# Edits to a minibinder against a Musaceae C2 domain-containing protein

The target, a C2 domain-containing protein from the banana family, Musaceae: MERTATTVEITIISAEELRHGRRPLDKGAFVAVRSGSDTHSQVATGVDRDGGGYPCWNEKLTMTLPPSARSMSVGVYCRSKMGAGAARAVAAAEVPVSDFLWLEDYLHLLSYKLRDSNGVGNGIINFSVRVIGGEGKRGACLCV

The starting design, an 81-residue minibinder: DDQRFFKAPIKDLGNGKISVIVIYEDKDGNEYELTFEAPASLLEEIVPLLASSSGKNIRDLVDNFLKKKGVDFELKVKKLN

Modelled complex:
């Protein structure tokens, strides 16, 4: 049996201890979530301009995970003041879908260590995931 | 390997209450499972409480919060390692 796609509500809450080199992050930060390498589904928060290394978003994102997805990538990016439109990756976490894909309407509050491209720890990301569409809900919801 | 600080599934008990399980580490790397029940109406306060902790002082934060709200249930704490 093939699984169906699952729609999740992801609330990106905050990050902590984000750095650029030895200094706390001092640029605006945003979070982008992506499921697997094959999908073009990517959702992102707005930019937090005030939090520095401790940004706070409290922003809800909606994403549909294909049945084949094993993980989602939660990445923190910043904008350079001098490079208009250029975003830099700060750090990311790879989140196994098994940590939040319970086919029930329960909230999964999660906190992950972020790592840079060299695998070195850089910051913490706090978020929650709730399944809002899936197998158990199809028959009860007729496009409402 | 170790990519998370805490994981807190929250379950609706179906009687106006929620069950919260928090799996977290203390400053020394010991892992704990903390379990409590609370009125479901407190969910919107519990989420930011736990998120603001960043895995620090979770037991004390939850204990103080439940005491302030008059929740009668005990905190159940179990060391995992």
């Amino acid at each position: 049996m093939e699984r169906t796609a699952t729609t999740v509500e992801i609330t990106i809450i905050s990050a902590e201890e984000l750095r650029h080199g030895r200094r706390p992050l001092d640029k605006g930060a945003f979070v982008a979530v992506r499921s697997g390498s094959d999908t073009h589904s990517q959702v992102a928060t707005g930019v937090d301009r005030d939090g520095g290394g401790y940004p706070c978003w409290n922003e809800k994102l909606t994403m549909t995970l294909p049945p084949s997805a094993r993980s989602m990538s939660v990445g923190v990016y910043c904008r350079s003041k001098m490079g208009a439109g250029a975003a830099r990756a700060v750090a990311a976490a790879e989140v196994p879908v098994s940590d939040f894909l319970w086919l029930e309407d329960y909230l999964h509050l999660l906190s992950y260590k972020l790592r840079d491209s060299n695998g070195v720890g850089n910051g913490i990301i706090n978020f929650s995931v709730r399944v809002i569409g899936g197998e158990g809900k199809r028959g009860a919801c007729l496009c409402v | 390997d170790d990519q998370r600080f805490f994981k807190a599934p929250i379950k609706d008990l179906g009687n106006g209450k929620i069950s919260v399980i928090v799996i977290y580490e203390d400053k020394d790397g010991n892992e704990y499972e903390l379990t409590f029940e609370a009125p479901a109406s407190l969910l919107e306060e519990i989420v930011p409480l736990l998120a603001s902790s960043s895995g620090k002082n979770i037991r004390d934060l939850v204990d103080n919060f439940l005491k302030k709200k008059g929740v009668d249930f005990e905190l159940k704490v179990k060391k995992l390692n």

The site centers on the target strand running from Leu107 to Arg115, with Tyr106, Asp99, Ile124 and Asn126 nearby. The binder lays its first strand alongside, making backbone hydrogen bonds to target Leu107, Leu109 and Ser111, while its first helix rests against Leu109 and Asn126.

All structures and binding effects here are computed, not measured, and may be mistaken. Each mutant is made from, and compared with, the incumbent, the best design so far.

## 1. Positions 4 and 8

What happens if we change arginine 4 to lysine in the binder's opening loop, and alanine 8 to tyrosine in its first strand?

Result: Predicted affinity is far lower. Arg4 only grazes the target, while Ala8 pairs its backbone with target Leu109. The mutant cannot be placed reliably, so no new contacts tell us which edit is responsible.

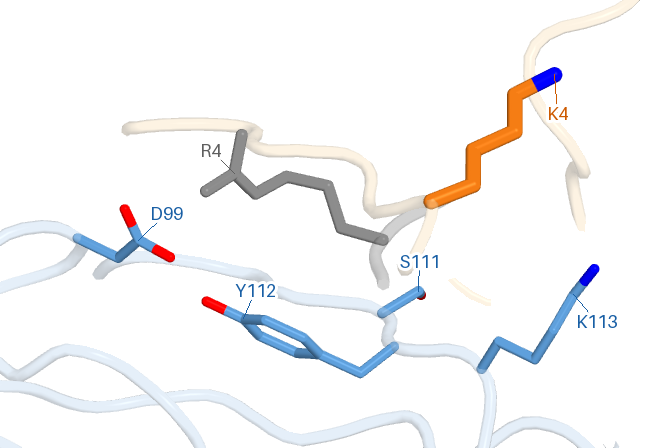
Arginine 4 to lysine near target Asp99 and Tyr112, with the old side chain gray, the new one orange and target residues blue. Each close-up shows one of several predicted models, with close polar atoms joined by dashes; the description keeps to bonds found in a majority of the models.

## 2. Positions 5 and 8

Does alanine 8 to tyrosine fare differently alongside phenylalanine 5 to histidine?

Result: This mutant is a poorer predicted binder than the incumbent. Phe5 leans on target Lys113, whereas His5 bonds to the Ser111 backbone and touches Ser111, Tyr112 and Ile124. Tyr8 keeps the backbone bond to target Leu109 and packs there too. These contacts do not explain the loss, though the bulky tyrosine, shared with the previous mutant, is a suspect.

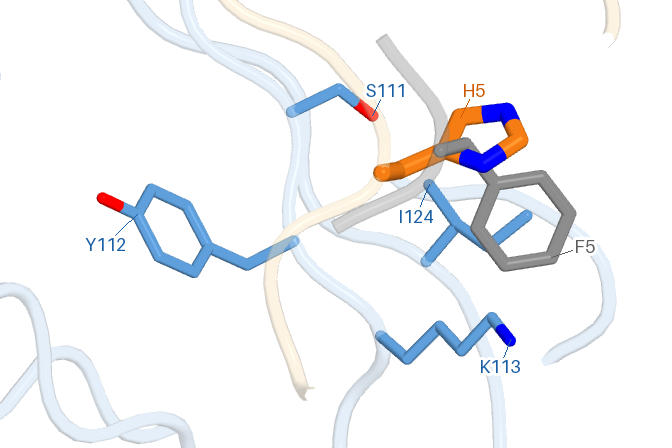
Phenylalanine 5 to histidine, with target Ser111, Tyr112, Lys113 and Ile124.

## 3. Position 10

How does the first strand respond to changing isoleucine 10 to tyrosine?

Result: The edit is predicted to be severely damaging. Ile10 shares a backbone hydrogen bond with target Leu107, but with tyrosine no dependable binding arrangement emerges. The large ring may not fit where the strands pair.

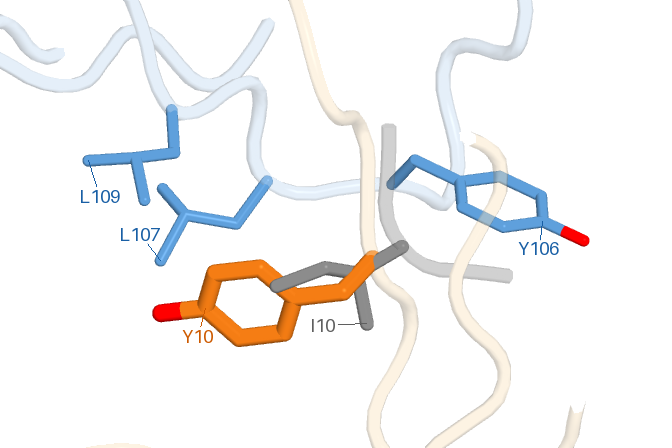
Isoleucine 10 to tyrosine beside target Tyr106, Leu107 and Leu109.

## 4. Positions 5 and 48

What about phenylalanine 5 to lysine, with proline 48 to glutamine in the first helix?

Result: Predicted affinity is far higher, and both edits enter the new incumbent. Lys5 trades the ring's contact with target Lys113 for a backbone bond to Ser111 and packing against Ser111, Tyr112 and Ile124. Pro48 has no consistent contact, and Gln48 only brushes target Ile13 and Asn58, but removing a proline may steady the helix. Either edit, or both, could account for the gain.

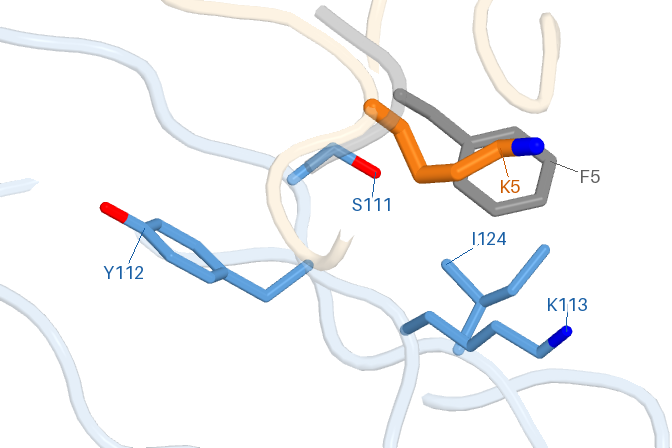
Phenylalanine 5 to lysine among target Ser111, Tyr112, Lys113 and Ile124.

## 5. Position 11

What follows from changing lysine 11 to isoleucine, farther along the first strand?

Result: The edit is computed to be strongly unfavorable. Both side chains lie against target Tyr106, so the contacts leave the loss unexplained. Isoleucine branches next to the backbone, which might be awkward here.

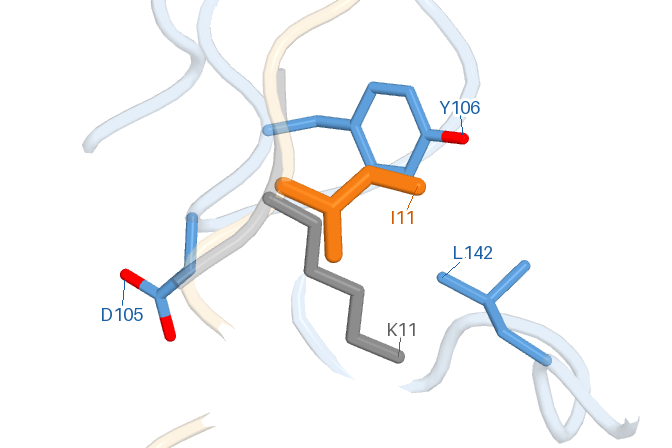
Lysine 11 to isoleucine near target Asp105 and Tyr106.

## 6. Positions 10 and 43

How do two polar replacements fare, isoleucine 10 to glutamine and, in the helix, leucine 43 to lysine?

Result: They are predicted to destabilize the complex greatly. Ile10 bonds to the backbone of target Leu107, and Leu43 lightly touches that residue, but the mutant has no trustworthy placement. Losing hydrophobic groups beside a leucine is a plausible cause, though the edits cannot be separated.

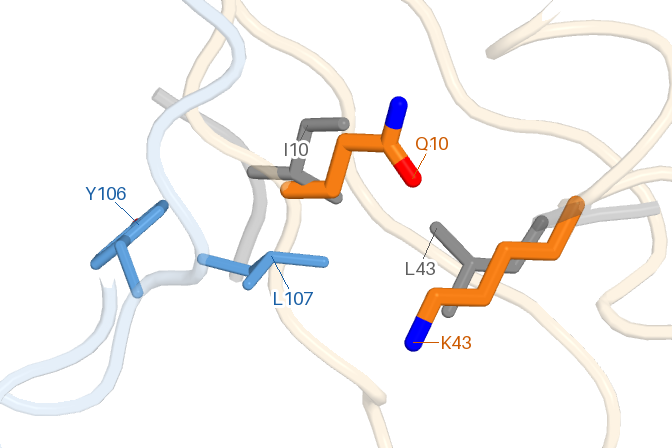
Isoleucine 10 to glutamine and leucine 43 to lysine, with target Tyr106 and Leu107.

## 7. Positions 7 and 47

What if we change lysine 7 to isoleucine in the strand and valine 47 to alanine in the helix?

Result: We get a much poorer predicted binder. Ile7 touches target Asp99 and Leu110 but cannot replace the lysine's salt bridge to Asp99. Ala47 hardly reaches target Leu109, which valine packs against. Either loss could matter, and new contacts from binder Gln3 and Pro9 do not compensate.

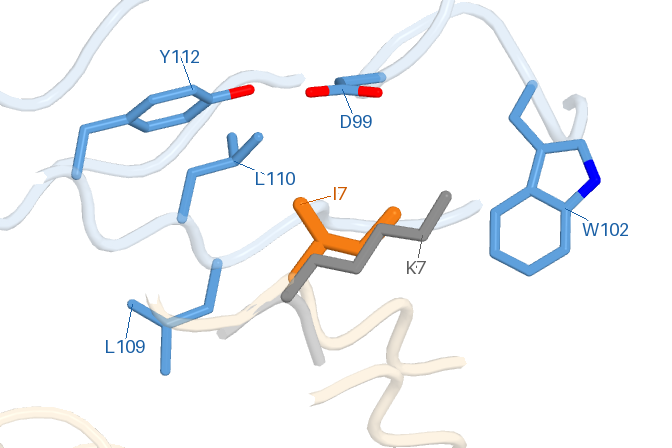
Lysine 7 to isoleucine near target Asp99 and Leu110.

## 8. Position 6

What is the effect of changing phenylalanine 6 to lysine in the first strand?

Result: Predicted affinity is lower. Phe6 covers target Leu109 and Ser111. Lys6 retains the packing and backbone bond at Ser111 and adds another hydrogen bond there, but leaves Leu109. The hydrophobic contact seems worth more than the added polar one.

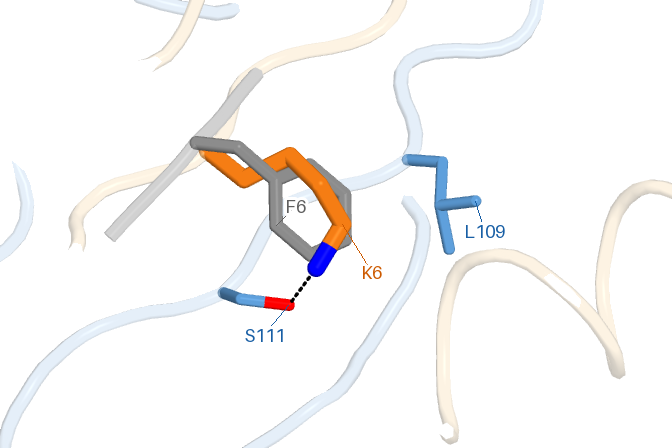
Phenylalanine 6 to lysine beside target Leu109 and Ser111.

## 9. Positions 3 and 8

How about glutamine 3 to isoleucine in the opening loop, together with alanine 8 to aspartate?

Result: The pair is computed to be highly unfavorable. In the incumbent, Gln3 touches target Tyr112 and bonds to the Lys113 backbone, while Ala8 pairs with and rests on Leu109. The mutant's position is too uncertain to read contacts from. A charge beside that leucine could be costly, but the loop edit may contribute.

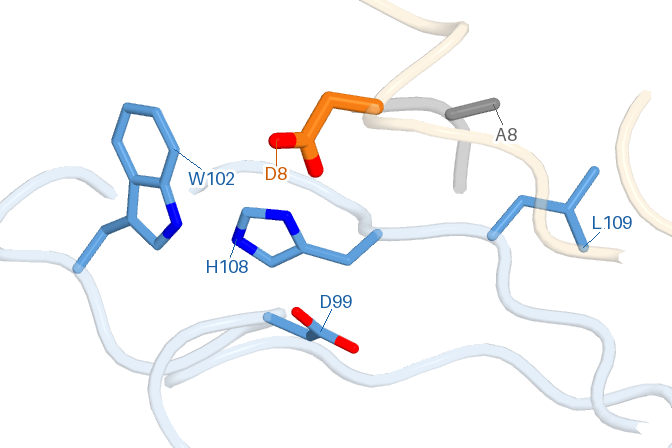
Alanine 8 to aspartate near target His108 and Leu109.

## 10. Position 50

What does changing leucine 50 to valine do in the helix?

Result: Predicted affinity is much lower. Both residues contact target Leu109, and binder Phe6 gains a contact with Leu110, so no lost interaction explains it. Valine's shorter reach or weaker preference for helices may be responsible.

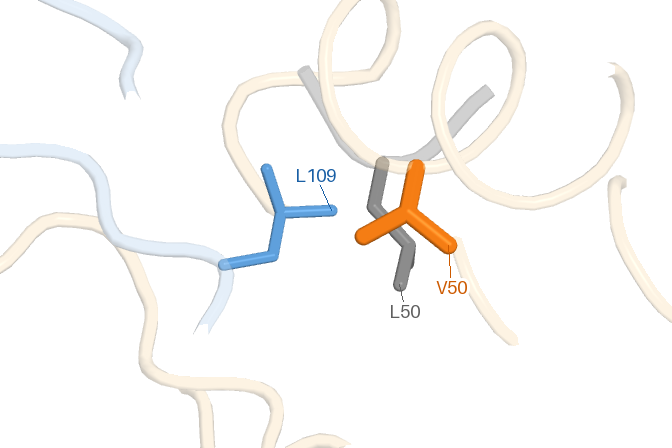
Leucine 50 to valine beside target Leu109.

## 11. Positions 4 and 11

What comes of removing two positive charges, through arginine 4 to isoleucine and lysine 11 to leucine?

Result: The pair is predicted to be tolerated, with little change, and the incumbent stays. Ile4 remains against target Tyr112 but gives up the salt bridge to Asp99, and binder Lys5 loses touch with Tyr112. Leu11 keeps target Tyr106 and adds Asp105. Unless the edits offset each other, neither charge is essential, and isoleucine's cost at position 11 more likely reflects shape.

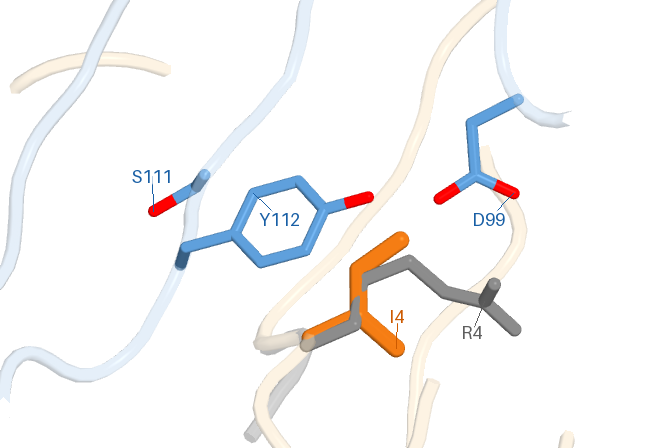
Arginine 4 to isoleucine, with target Asp99, Ser111 and Tyr112.

## 12. Position 47

How does the helix respond to changing valine 47 to tryptophan?

Result: The edit is predicted to destabilize the complex severely. Trp47 keeps valine's contact with target Leu109 and extends to Ile13 and Asn126. However, binder Leu50 loses Leu109, and binder Ala51 loses its hydrogen bond to Asn126. The large ring appears to make its contacts by displacing its neighbors.

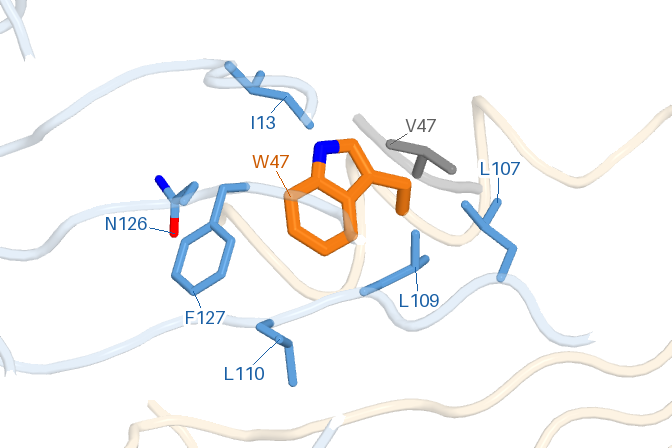
Valine 47 to tryptophan among target Ile13, Leu109 and Asn126.

## 13. Positions 6 and 43

What happens with phenylalanine 6 to leucine and leucine 43 to tyrosine?

Result: This is a far poorer predicted binder. Leu6 keeps target Leu109 and the Ser111 backbone bond, but no longer packs against Ser111. Where Leu43 only skims target Leu107, Tyr43 presses on Leu107, Leu142 and Val144. The binder shifts, and its Ser54 loses a hydrogen bond to target Glu16. That shift may be the cost, and either edit could drive it.

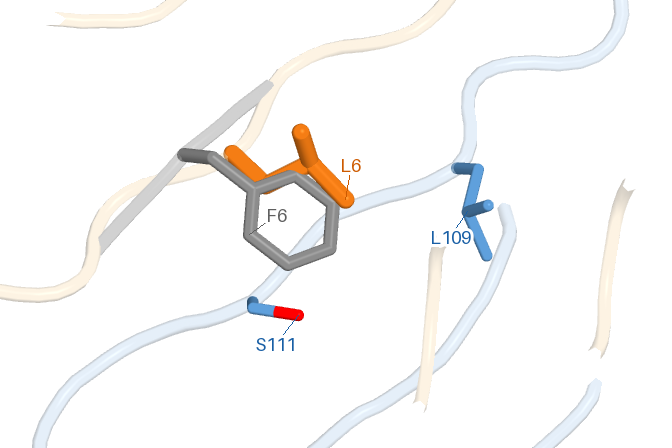
Phenylalanine 6 to leucine beside target Leu109 and Ser111.

## 14. Position 6

And what of phenylalanine 6 to valine, on its own?

Result: The edit is computed to be unfavorable. Val6 keeps the contacts with target Ser111 but, like lysine, misses Leu109, suggesting that a hydrophobic side chain here also needs reach. Elsewhere the binder picks up target Leu142 and Val144, while its Lys5 loses Ile124 and its Ser54 loses Glu16.

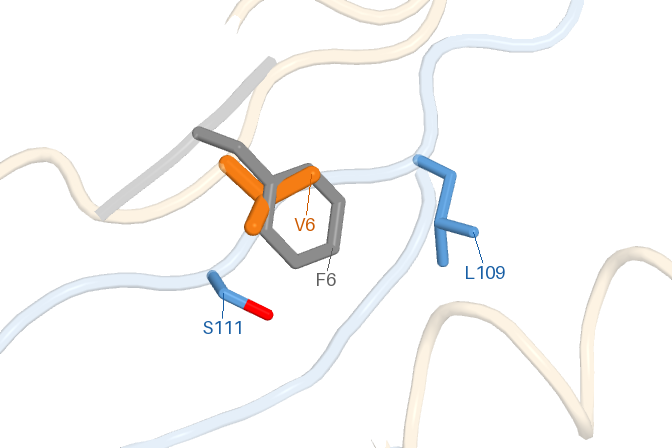
Phenylalanine 6 to valine, with target Leu109 and Ser111.

## 15. Positions 6 and 52

What if we change phenylalanine 6 to tryptophan and, in the helix, serine 52 to isoleucine?

Result: The combination is predicted to be very damaging. Trp6 preserves phenylalanine's contacts and adds target Leu110, while either residue at 52 scarcely meets target Glu16. The contacts offer no explanation. An oversized ring and a nonpolar group near a glutamate are both possible causes.

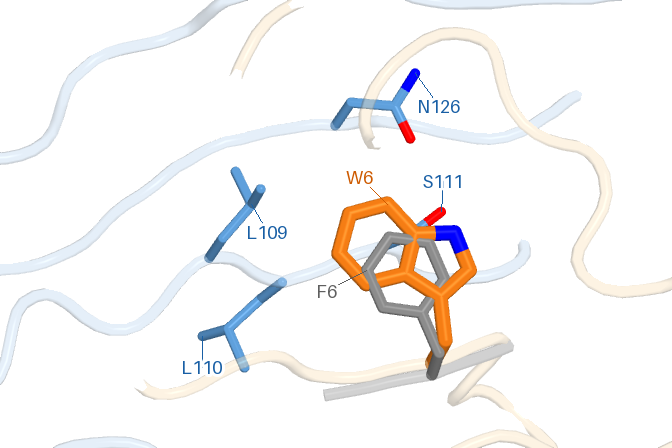
Phenylalanine 6 to tryptophan near target Leu109, Leu110 and Ser111.

## 16. Position 5

How does the design fare on changing lysine 5 to leucine?

Result: The mutant is a better predicted binder and becomes the incumbent. Leu5 keeps lysine's contacts with target Ser111, Tyr112 and Ile124 and adds Lys113. Binder Gln3 also gains a hydrogen bond to the target Glu94 backbone and contact with Arg115. Leucine probably suits the nonpolar parts of this patch, and it avoids placing a positive charge near Lys113.

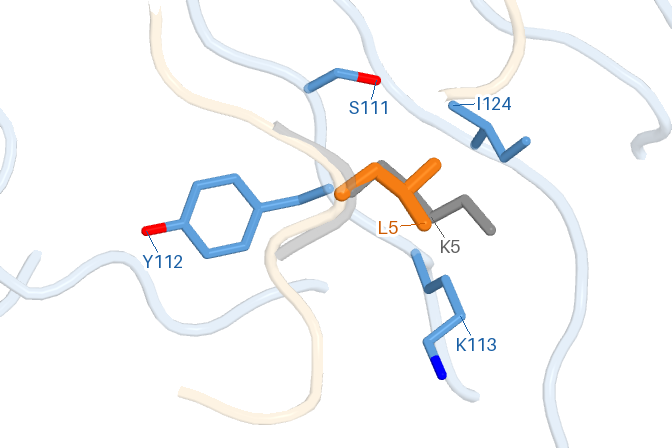
Lysine 5 to leucine among target Ser111, Tyr112, Lys113 and Ile124.

## 17. Position 10

What follows from shortening isoleucine 10 to valine?

Result: Predicted affinity is about the same, and the incumbent keeps isoleucine. Val10 preserves the backbone bond to target Leu107, so a compact, branched hydrophobic residue seems sufficient. Binder Asp1 comes near the like-charged target Asp99, with no evident net penalty.

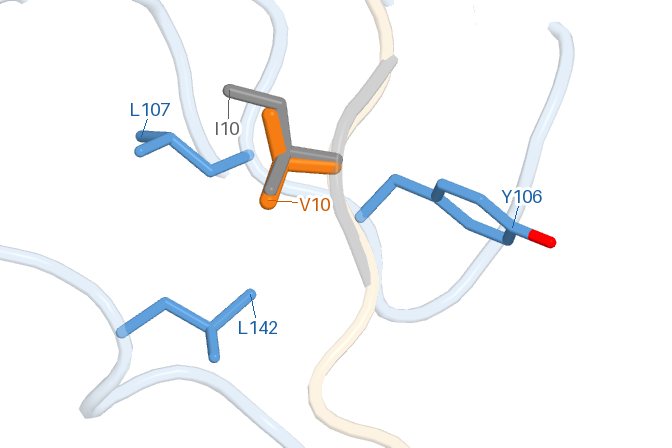
Isoleucine 10 to valine near target Tyr106 and Leu107.

## 18. Positions 4 and 5

What do arginine 4 to tyrosine and leucine 5 to isoleucine do together?

Result: They are computed to be roughly neutral, and neither is kept. Ile5 makes the same contacts as leucine, and Tyr4 stays on target Tyr112 without the Asp99 salt bridge. Binder Gln3 lets go of target Ala92, Ala93 and Glu94, while binder Lys7 gains Leu110. These changes may be minor or may cancel.

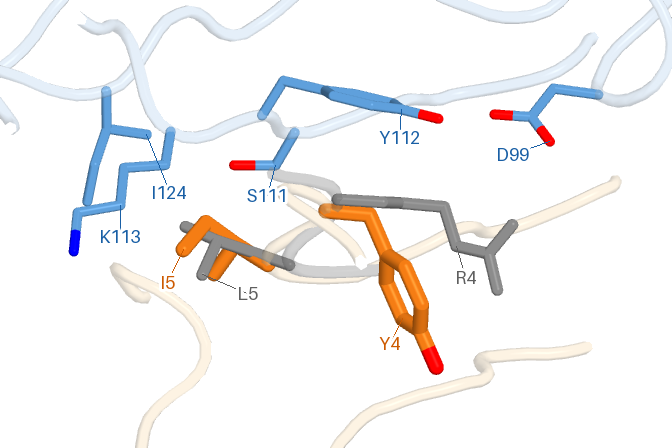
Leucine 5 to isoleucine and arginine 4 to tyrosine, with target Asp99, Tyr112, Lys113 and Ile124.

## What this target wants from a binder

The best design is mutant 16, a far better predicted binder than the start. Its net edits are phenylalanine 5 to leucine and proline 48 to glutamine.

Its sequence: DDQRLFKAPIKDLGNGKISVIVIYEDKDGNEYELTFEAPASLLEEIVQLLASSSGKNIRDLVDNFLKKKGVDFELKVKKLN

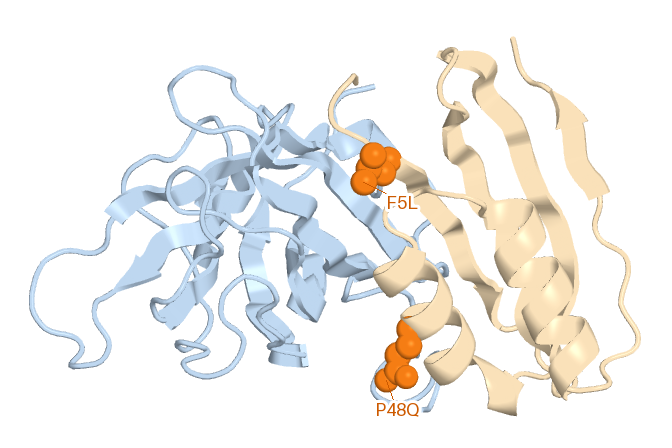
The final complex, with the target pale blue, the binder pale orange and the changed side chains, Leu5 and Gln48, as orange spheres.

The predictions favor a binder that pairs with the target's strand. In the confidently modelled final interface, binder positions 3, 5, 6, 8 and 10 make backbone bonds along target Lys113, Ser111, Leu109 and Leu107. Binder Phe6, Val47 and Leu50 gather around target Leu109, and every mutant altering one of them has lower predicted affinity. This cluster seems to need hydrophobic side chains of closely matched size and shape.

On the binder's strand, the predictions favor leucine at 5, with isoleucine apparently acceptable, and isoleucine or valine at 10. They support keeping a small residue at 8 and a lysine at 7 facing target Asp99, along with glutamine in place of proline at helix position 48, though that evidence comes only from paired edits. Position 11, against target Tyr106, takes lysine and seemingly leucine, while position 4 looks permissive despite its salt bridge.

The predictions argue against tyrosine at 10, isoleucine at 11, tryptophan at 47, valine at 50 and replacing the phenylalanine at 6. Above all, they favor preserving the strand pairing and the fit around target Leu109 over adding bulk to reach more of the target.